# Redesigning a minibinder, contact by contact, against a Spaetzle domain

The target is a Spaetzle domain-containing protein from Neoptera.

Target sequence: MQNTKRNLLNGGNAVNQTNFSHSRVKRQNALSGQTLCETTSSFIMPRAALNNKGNWMYVVNMPELDNRYTQLVKSETCSSTQCNGLCSLPAGYTSRCEQKYVQKRLVALEGGGNQLYTDVFWIPSCCICTITTN

Starting binder, 66 residues: QVLTITREQARAAQRKLSPETLSRFRSILDRALEAFEAGRGRVPLSEDERRLVARVLRVFFEAAQQ

A model of the two together, with the target as the first chain:
């Protein structure tokens, strides 16, 4: 990946949001191909988070000092637990929206405080309509 | 799960720290930036630097809980 030179101060996997108008947030309508599970998305700067081992870590984000000291990540959370009703299911089946996660590398303070290091965190990403049998 | 804070909470936290403390913290972050851009995965901290980094981060974390 050409952008593997991420550091704690470039906001992780931040994308160029200036290429999107705010009207794109509302343009996820039926005319443009609607998903079965809608998400609420935002860019966040975590100050603490659970790593992939379940430990709370202080995450370095200090925009107050300089924007170079930020690790911005996109978070996408399910807006509803119910898949929308565009598709009917056979008897004996149900559906629900399931929150999915991606791993993001963020600079954090190591437990015990011995060093700053890159750890792996689970960030909400995508929402999938999952079908199960009753 | 993540913890975020508002801009006002962050400003309140910053006011609890001396300019000298913030300057030292910034210097540590600049060194870390250079190290991570060079491909290193860890930035060791001296005992004094650890205490300073932990103190700064704790002040901002506690401001989020007000």
């Amino acid at each position: 990946m050409q952008n593997t030179k991420r550091n704690l101060l470039n906001g992780g996997n931040a994308v160029n949001q200036t290429n999107f108008s705010h009207s794109r947030v509302k343009r996820q309508n039926a005319l443009s191909g609607q998903t079965l599970c809608e998400t609420t998305s935002s860019f966040i700067m975590p100050r603490a988070a659970l790593n992939n081992k379940g430990n709370w870590m202080y995450v370095v984000n200090m925009p107050e000092l300089d924007n170079r000291y930020t690790q911005l990540v996109k978070s996408e959370t399910c807006s509803s637990t119910q898949c929308n009703g565009l598709c009917s299911l056979p008897a004996g089946y149900t559906s629900r929206c399931e929150q999915k996660y991606v791993q993001k590398r963020l600079v954090a303070l190591e437990g015990g405080g011995n060093q700053l290091y890159t750890d792996v965190f689970w960030i909400p990403s995508c929402c999938i309509c999952t079908i199960t049998t009753n | 799960q993540v913890l975020t804070i508002t801009r006002e909470q962050a400003r309140a936290a910053q006011r609890k720290l001396s300019p000298e403390t913030l300057s030292r913290f910034r210097s540590i972050l600049d060194r870390a930036l250079e190290a991570f851009e060079a491909g290193r995965g860890r930035v060791p901290l001296s005992e004094d630097e650890r205490r300073l980094v932990a103190r700064v981060l704790r002040v901002f974390f506690e401001a989020a809980q007000q």

Read every effect on binding below as a prediction drawn from modelled structures; neither the structures nor the outcomes were measured.

## The N-terminal loop and helix 1

The starting design serves as the first template, and the first swap is Ile5Leu, in the binder's N-terminal loop. Ile5 packs against the target's Arg47. Binding after Ile5Leu is predicted to be stronger, so Leu5 enters the template. The new side chain rests on the same Arg47. Leucine and isoleucine are equally greasy and equal in size, differing only in where they branch, and the contacts do not explain the gain.

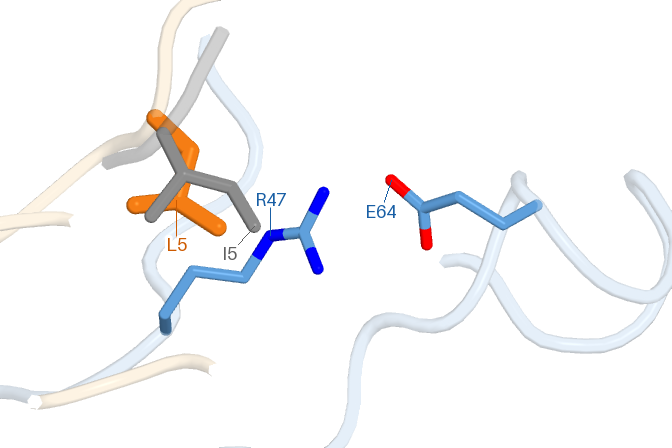
Close-up of Ile5Leu, with the old side chain gray, the new one orange, and the target's Arg47 and Glu64 blue. Throughout, dashed lines are the polar contacts of just the one model drawn; the discussion ignores those that don't recur across predictions.

The next mutant carries Gln14Met, in helix 1. Gln14 lies against the target's Glu64. The predicted affinity class for Gln14Met is improved, and Met14 joins Leu5 in the template. Methionine still packs on Glu64, so the contact partner is unchanged. The likely benefit is that a nonpolar side chain of similar length pays less than glutamine for leaving water.

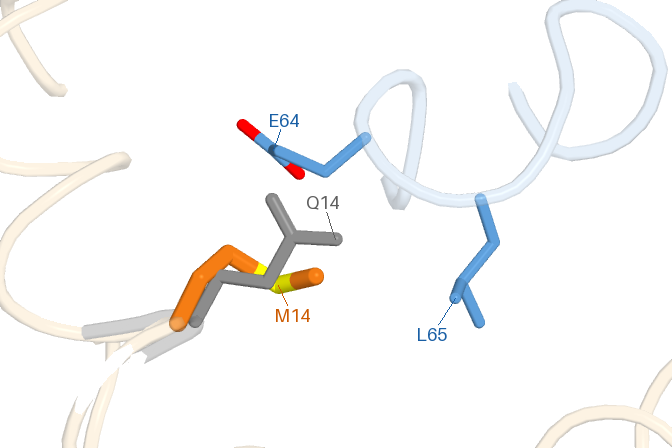
Close-up of Gln14Met, with the target's Glu64 and Leu65.

## The N-terminal loop and strand 1

Here two swaps arrive together, Val2Gln/Arg42Asn. Val2, in the N-terminal loop, packs on the target's Ile44, Pro46 and Ala49, while Arg42, in strand 1, packs on Gln115. Seemingly, this double mutant's predicted affinity for the target is much lower than the template's, and neither swap is kept. Gln2 holds on to Pro46 and Ala49 but loses Ile44, and Asn42 only grazes Gln115, Leu116 and Tyr117. Further off, the binder's Thr4 leaves Ile44, Leu33 leaves Arg68 and Phe60 leaves Glu64. A polar side chain in Val2's greasy surroundings may be part of the cause, but the pair cannot be separated here.

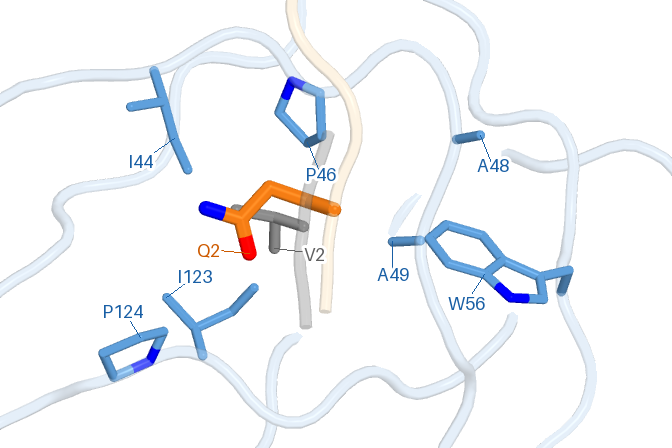
Close-up of Val2Gln, with the target's Ile44, Pro46, Ala48, Ala49, Trp56, Ile123 and Pro124.

## Helix 2, facing Met62, Arg68 and Tyr69

Leu29Glu/Glu37Arg changes two positions on helix 2. Leu29 packs on the target's Met62 and Tyr69, and Glu37 sits at the margin, near Lys5 of the target. With both swaps, the binder is expected to bind far less tightly, and the template stands. The model no longer places either new side chain reliably, so there are no new contacts to interpret. One plausible reason is that Leu29Glu puts a charge where a greasy side chain had been, though Glu37Arg, which swaps an opposite charge near Lys5 for a like one, could also contribute.

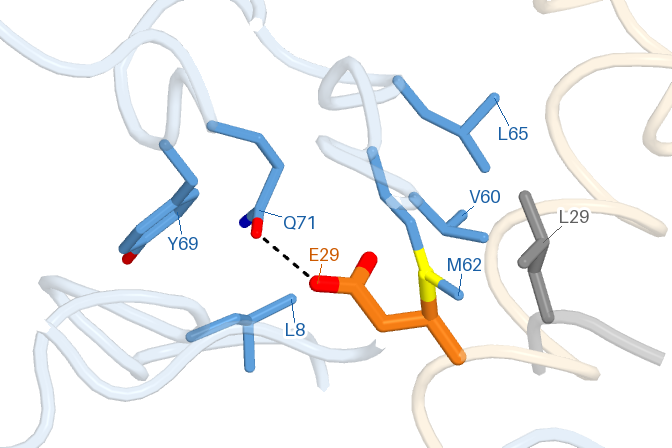
Close-up of Leu29Glu, with the target's Leu8, Val60, Met62, Leu65, Tyr69 and Gln71.

One helical step along from Leu29 is Asp30, which makes a salt bridge with the target's Arg68 and a hydrogen bond to Tyr69. The swap is Asp30Pro. Assuming the binder acquires it, the complex with the target is predicted to be far less stable, so Asp30 remains. Pro30 still packs on Tyr69, but the salt bridge and the hydrogen bond are gone. Around it, the binder's Leu3 picks up Trp56, Met14 picks up Leu65 and Leu33 picks up Tyr69, while Thr4 loses Ile44, Arg26 loses Tyr69 and Leu29 loses Met62. The probable reason is that proline has no charge to offer Arg68.

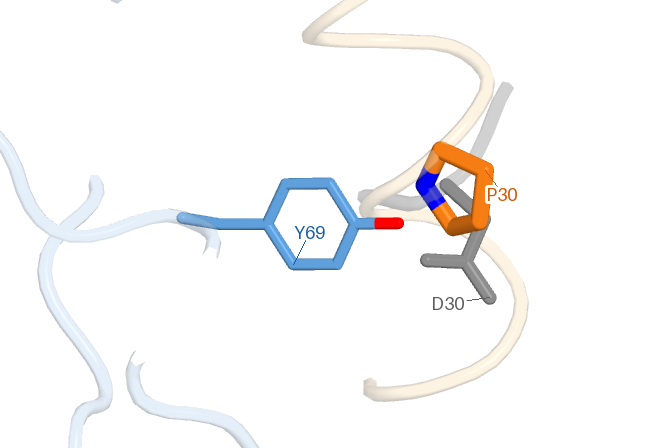
Close-up of Asp30Pro, with the old binder laid onto the new pose and the target's Tyr69 drawn.

The same position is then tried as Asp30Gly, again replacing the side chain that meets Arg68 and Tyr69. With this swap applied, binding to the target is presumably much reduced, by the same kind of prediction, and the template keeps its aspartate. Gly30 has no reliably modelled placement against the target. Like proline, glycine lacks the acid, which probably matters. Both residues also tend to disfavor helices, however, so these two mutants cannot tell a lost charge from a disturbed helix.

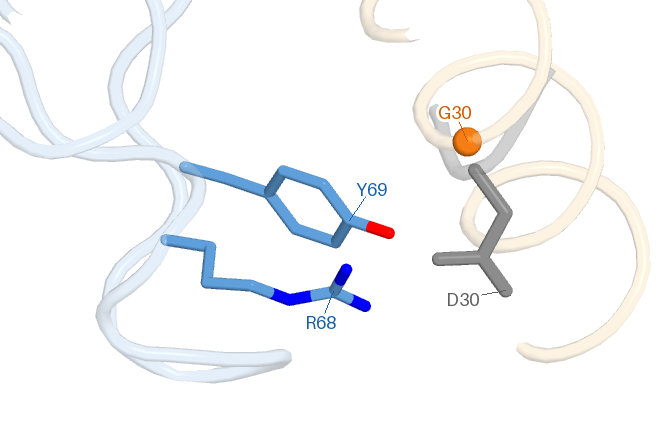
Close-up of Asp30Gly, with the target's Arg68 and Tyr69.

## Helix 3, facing Leu109

Val53Gln/Ala54Lys alters two neighbors on helix 3. Val53 packs on the target's Leu109, and Ala54 lies just within reach of the same residue. Binding after this double swap is predicted to be far weaker, and the template does not change. Gln53 still packs on Leu109, but Lys54 finds no lasting partner on the target. Elsewhere, the binder's Val43 loses its backbone pairing with Leu116, and Leu33 lets go of Leu8 and Arg68. Ala32 gains packing on Leu116, and Arg42 gains a salt bridge with Glu110. Polar and charged groups beside a greasy leucine are a likely problem, though the blame cannot be divided between them.

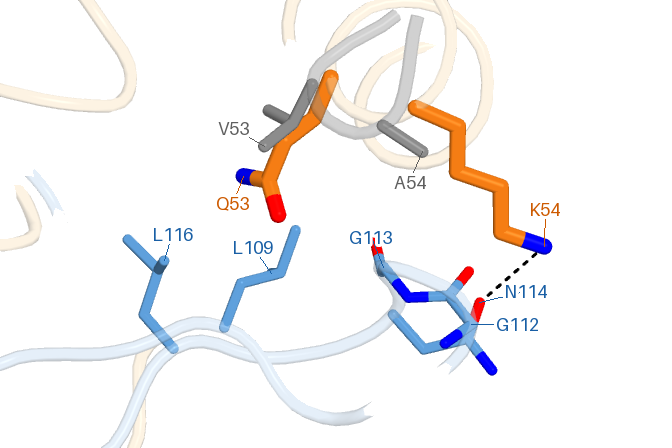
Close-up of Val53Gln/Ala54Lys, with the target's Leu109, Gly112, Gly113, Asn114 and Leu116.

Leu52Ile/Ala54Val returns to this stretch of helix 3. Leu52 has no settled contact with the target, and Ala54 lightly meets Leu109. The predicted affinity class for the pair is improved, so Ile52 and Val54 both enter the template. Ile52 is still without a partner on the target, and Val54 meets Leu109 as lightly as alanine did. The binder's Phe36 gains packing on Leu116, while Leu33 gives up Leu8. These small shifts do not account for the gain, and the two swaps were not tested apart.

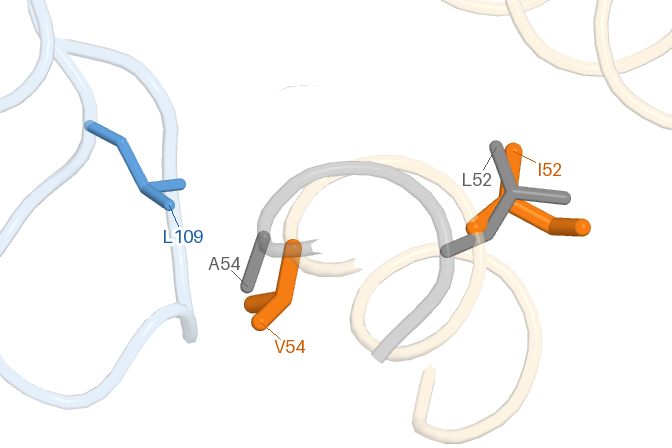
Close-up of Leu52Ile/Ala54Val, with the target's Leu109.

## Charges at the rim

Arg40Glu reverses a charge in the loop before strand 1, where Arg40 has no steady contact with the target. Seemingly, this mutant's predicted affinity is about the same as the template's, and Arg40 is retained. Glu40 has no steady contact either. The one listed difference is distant: the binder's Val2 no longer packs on Ile44. The even result is consistent with a side chain that lies away from the target.

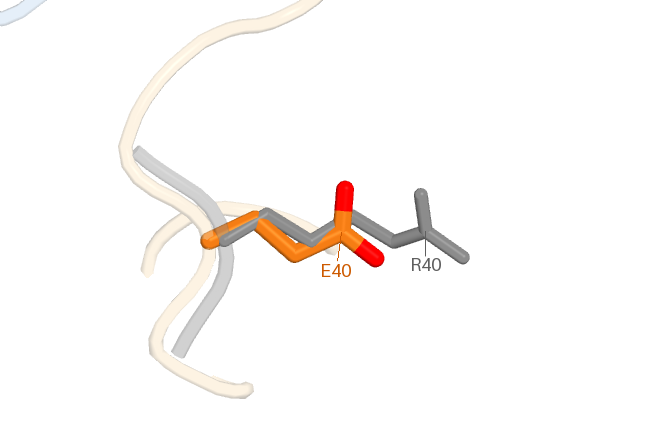
Close-up of Arg40Glu, with no target residue close enough to be drawn.

Arg58Glu makes the same reversal on helix 3, where the binder's Arg58 only skims the target's Tyr58. With Arg58Glu, the binder is expected to bind about as tightly as before, and the template keeps its arginine. Glu58 skims Tyr58 in the same way, while the binder's Phe61 loses its packing on Ala48. Tyr58 carries no charge, which may be why the sign of the binder's charge matters little here.

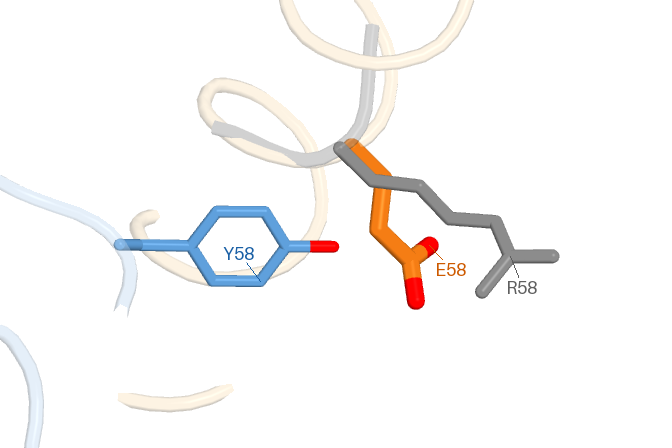
Close-up of Arg58Glu, with the target's Tyr58.

## Helix 1, facing Glu64

Ala10Ser adds a hydroxyl to helix 1, where Ala10 packs on the target's Glu64. Assuming the binder acquires Ala10Ser, the complex is predicted to be about as stable as before, and alanine stays in the template. Ser10 keeps the packing and adds a hydrogen bond to Glu64, while the binder's Phe60 loses contact with Arg47. The new bond perhaps does little more than repay the cost of drawing polar groups out of water.

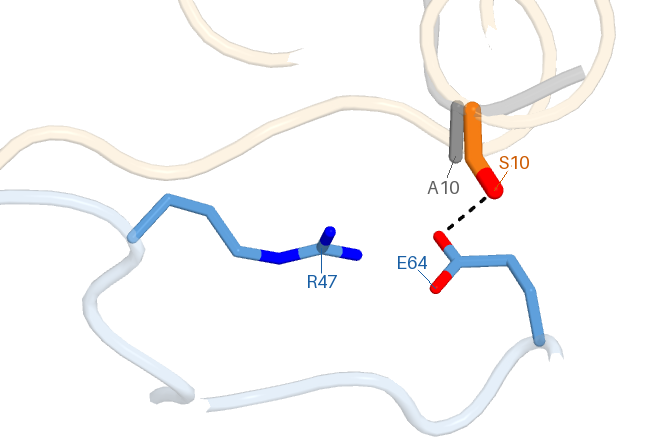
Close-up of Ala10Ser, with the target's Arg47 and Glu64.

## Strand 1, facing Gln115 and Tyr117

Pro44Leu sits in strand 1, where Pro44 lightly meets the target's Asn114 and Gln115. With Pro44Leu applied, binding to the target is presumably maintained, again as a prediction, and proline is kept. Leu44 has the same light contacts. Elsewhere, the binder's Gln1 gains packing on Tyr101 and Asp30 loses its packing on Tyr69. One nonpolar side chain has replaced another at a marginal spot, which probably explains the small effect.

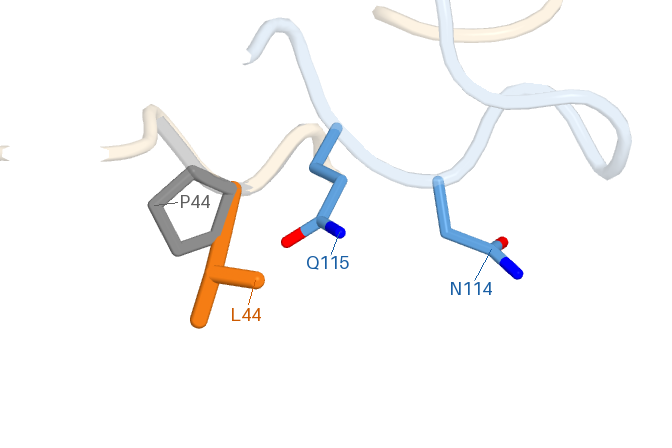
Close-up of Pro44Leu, with the target's Asn114 and Gln115.

Two residues earlier, Arg42Trp replaces an arginine that packs on the target's Gln115 and Tyr117. Binding after Arg42Trp is predicted to be about the same, so Arg42 remains in the template. Trp42 only brushes Gln115, Leu116 and Tyr117, despite its large aromatic ring. The arginine's charge is apparently not essential at this point.

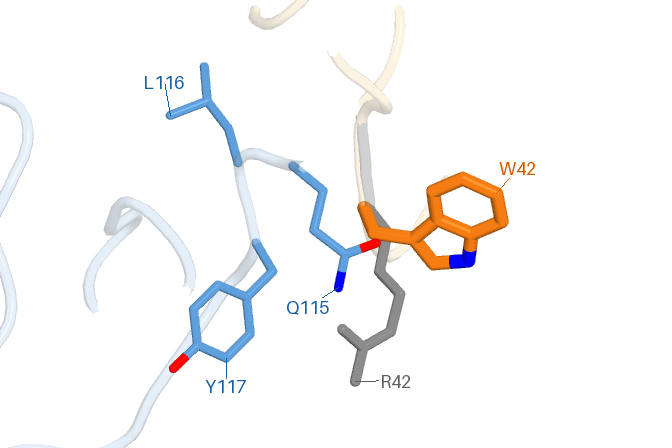
Close-up of Arg42Trp, with the target's Gln115, Leu116 and Tyr117.

## The end of helix 3, facing Ala48 and Tyr58

Phe61Met falls near the end of helix 3, where Phe61 packs on the target's Ala48 and Tyr58. The predicted affinity class for Phe61Met is unaltered, and phenylalanine is retained. Met61 keeps Tyr58 and trades Ala48 for Arg47. Both side chains are large and nonpolar, so the aromatic ring is probably dispensable here.

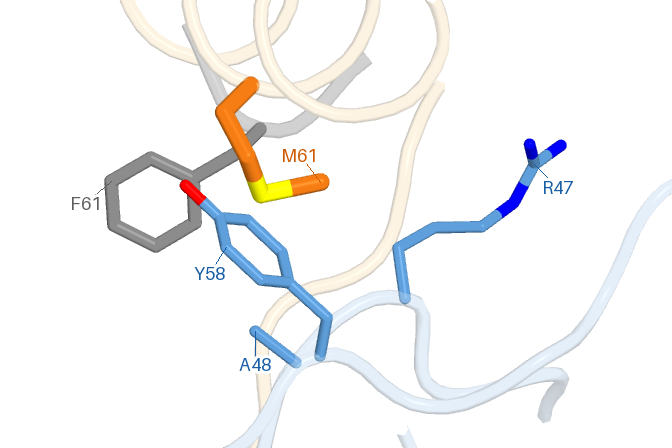
Close-up of Phe61Met, with the target's Arg47, Ala48 and Tyr58.

## The first residue, facing Leu50 and Trp56

Gln1Thr changes the binder's first residue, which pairs backbone to backbone with the target's Leu50 and packs on Leu50 and Trp56. Seemingly, this mutant's predicted affinity is about the same as the template's, and Gln1 stays. Thr1 retains the backbone pairing and the packing on Leu50, exchanges Trp56 for Tyr101, and adds a side-chain hydrogen bond to the backbone of Trp122. The retained backbone pairing may matter more than which side chain sits here.

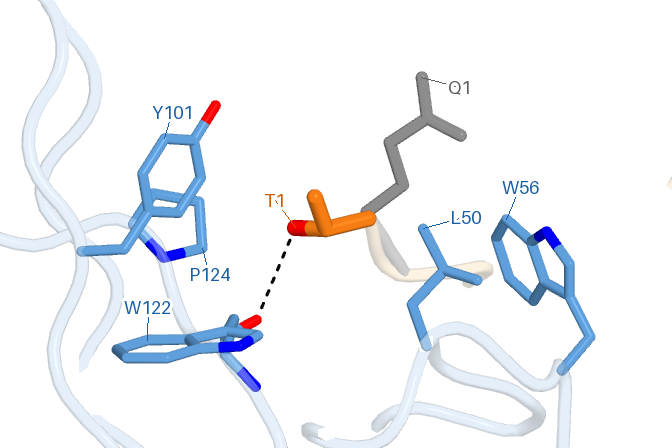
Close-up of Gln1Thr, with the target's Leu50, Trp56, Tyr101, Trp122 and Pro124.

## Helix 2, facing Leu8 and Arg68

Leu33Ile affects helix 2, where Leu33 packs on the target's Arg68. With Leu33Ile, the binder is expected to bind about as tightly as before, and leucine is kept. Ile33 packs on Leu8 and Tyr69 instead. The two side chains match in size and greasiness, so a change of neighbors with little net effect is reasonable.

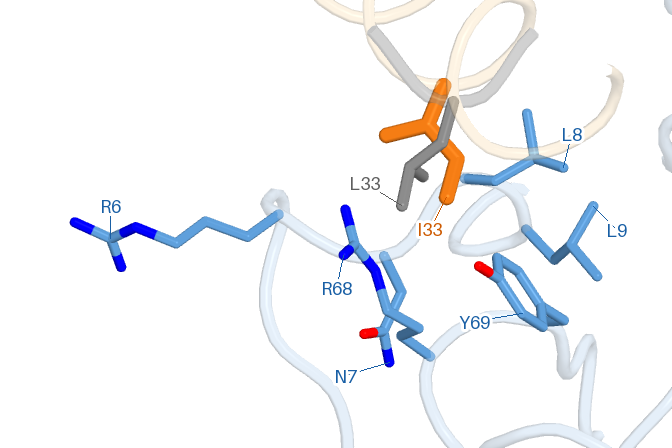
Close-up of Leu33Ile, with the target's Arg6, Asn7, Leu8, Leu9, Arg68 and Tyr69.

## The N-terminal loop with distant partners

Leu3Pro/Arg42Pro places a proline in the N-terminal loop and another in strand 1. Leu3 pairs through its backbone with the target's Arg47 and Ala48 and packs on Ala48; Arg42 packs on Gln115 and Tyr117. Assuming the binder acquires both prolines, the complex is predicted to be about as stable as before, and the template keeps Leu3 and Arg42. The modelled pose shifts. Pro3 scarcely meets Arg47, while Pro42 still packs on Gln115 and Tyr117. The binder's Gln1 loses its backbone pairing with Leu50, and Val2 loses Ile44 and Pro46. In return, Leu5 reaches Glu64, Leu57 reaches Met62, and Arg26 makes a backbone hydrogen bond to Tyr69. These gains may offset the losses.

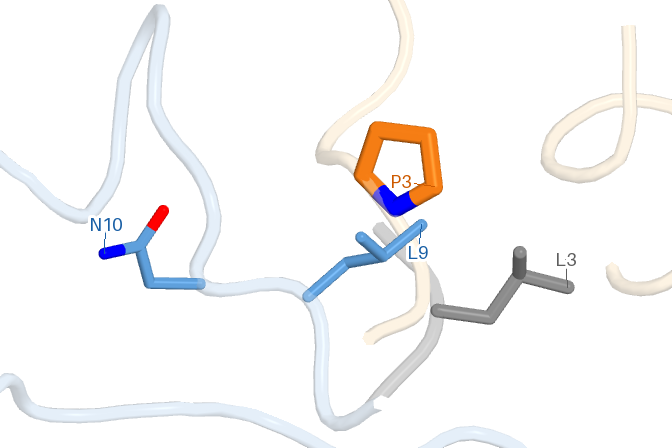
Close-up of Leu3Pro, with the old binder laid onto the new pose and the target's Leu9 and Asn10 drawn.

Leu3Val/Phe60Leu trims a side chain in the loop and another on helix 3. Leu3 has the backbone pairing and packing just described, and Phe60 packs on the target's Arg47, Met62 and Glu64. With both swaps applied, binding to the target is presumably maintained, as far as the model can predict, and neither is adopted. Val3 keeps all of Leu3's contacts and adds Trp56. Leu60 keeps only Met62. Elsewhere, the binder's Met14 gains Met62, and Arg26 gains a hydrogen bond to Tyr69. Both replacements stay nonpolar, which probably limits the damage.

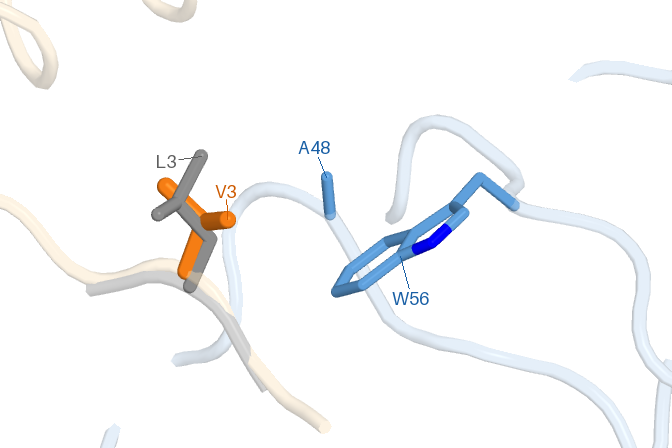
Close-up of Leu3Val, with the target's Ala48 and Trp56.

## The best design

The best design is the template that carries Ile5Leu, Gln14Met, Leu52Ile and Ala54Val. Its binding is predicted to be far better than that of the starting design.

Final binder: QVLTLTREQARAAMRKLSPETLSRFRSILDRALEAFEAGRGRVPLSEDERRIVVRVLRVFFEAAQQ

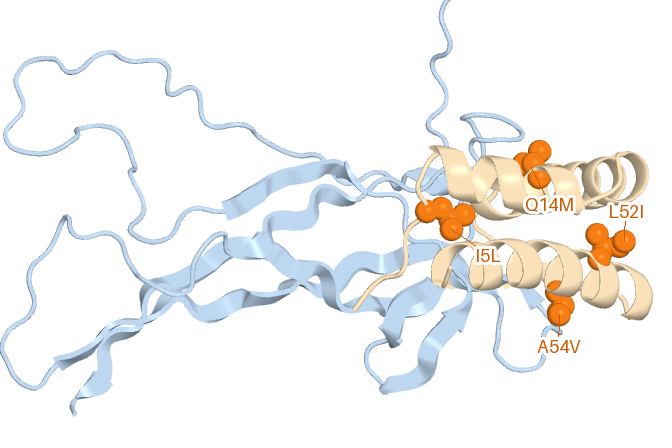
The whole final complex, with the target pale blue, the binder pale orange, and the side chains that differ from the start shown as orange spheres.

## What this target wants from a binder

The clearest lesson concerns the binder's position 30. The predictions favor an acid there, facing the target's Arg68 and Tyr69, and both replacements tried alone are strongly disfavored. Keep the helix intact too, since proline and glycine may harm it as well as remove the charge.

Beside it, position 29 meets Met62 and Tyr69 and appears to want a greasy side chain; the evidence against a charge there is shared with the swap at position 37. Position 33 accepts either leucine or isoleucine.

On helix 3, the predictions favor nonpolar residues around Leu109. Glutamine at 53 with lysine at 54 is strongly disfavored, whereas isoleucine at 52 with valine at 54 is favored, each known only as a pair. Position 61 needs bulk and greasiness rather than an aromatic ring, and leucine at 60 seems tolerable.

On helix 1, methionine at 14 is favored over glutamine against Glu64, while position 10 takes alanine or serine equally.

In the N-terminal loop, leucine is favored at 5, and position 1 is flexible when its backbone pairing with Leu50 survives. Position 3 tolerates valine, and even proline when the pose can adjust. Position 2 is best left nonpolar, although its only swap came with another.

Positions 40, 44 and 58 leave room for change. Position 42 accepts tryptophan, and proline alongside another swap, so its arginine looks replaceable; asparagine there remains in doubt.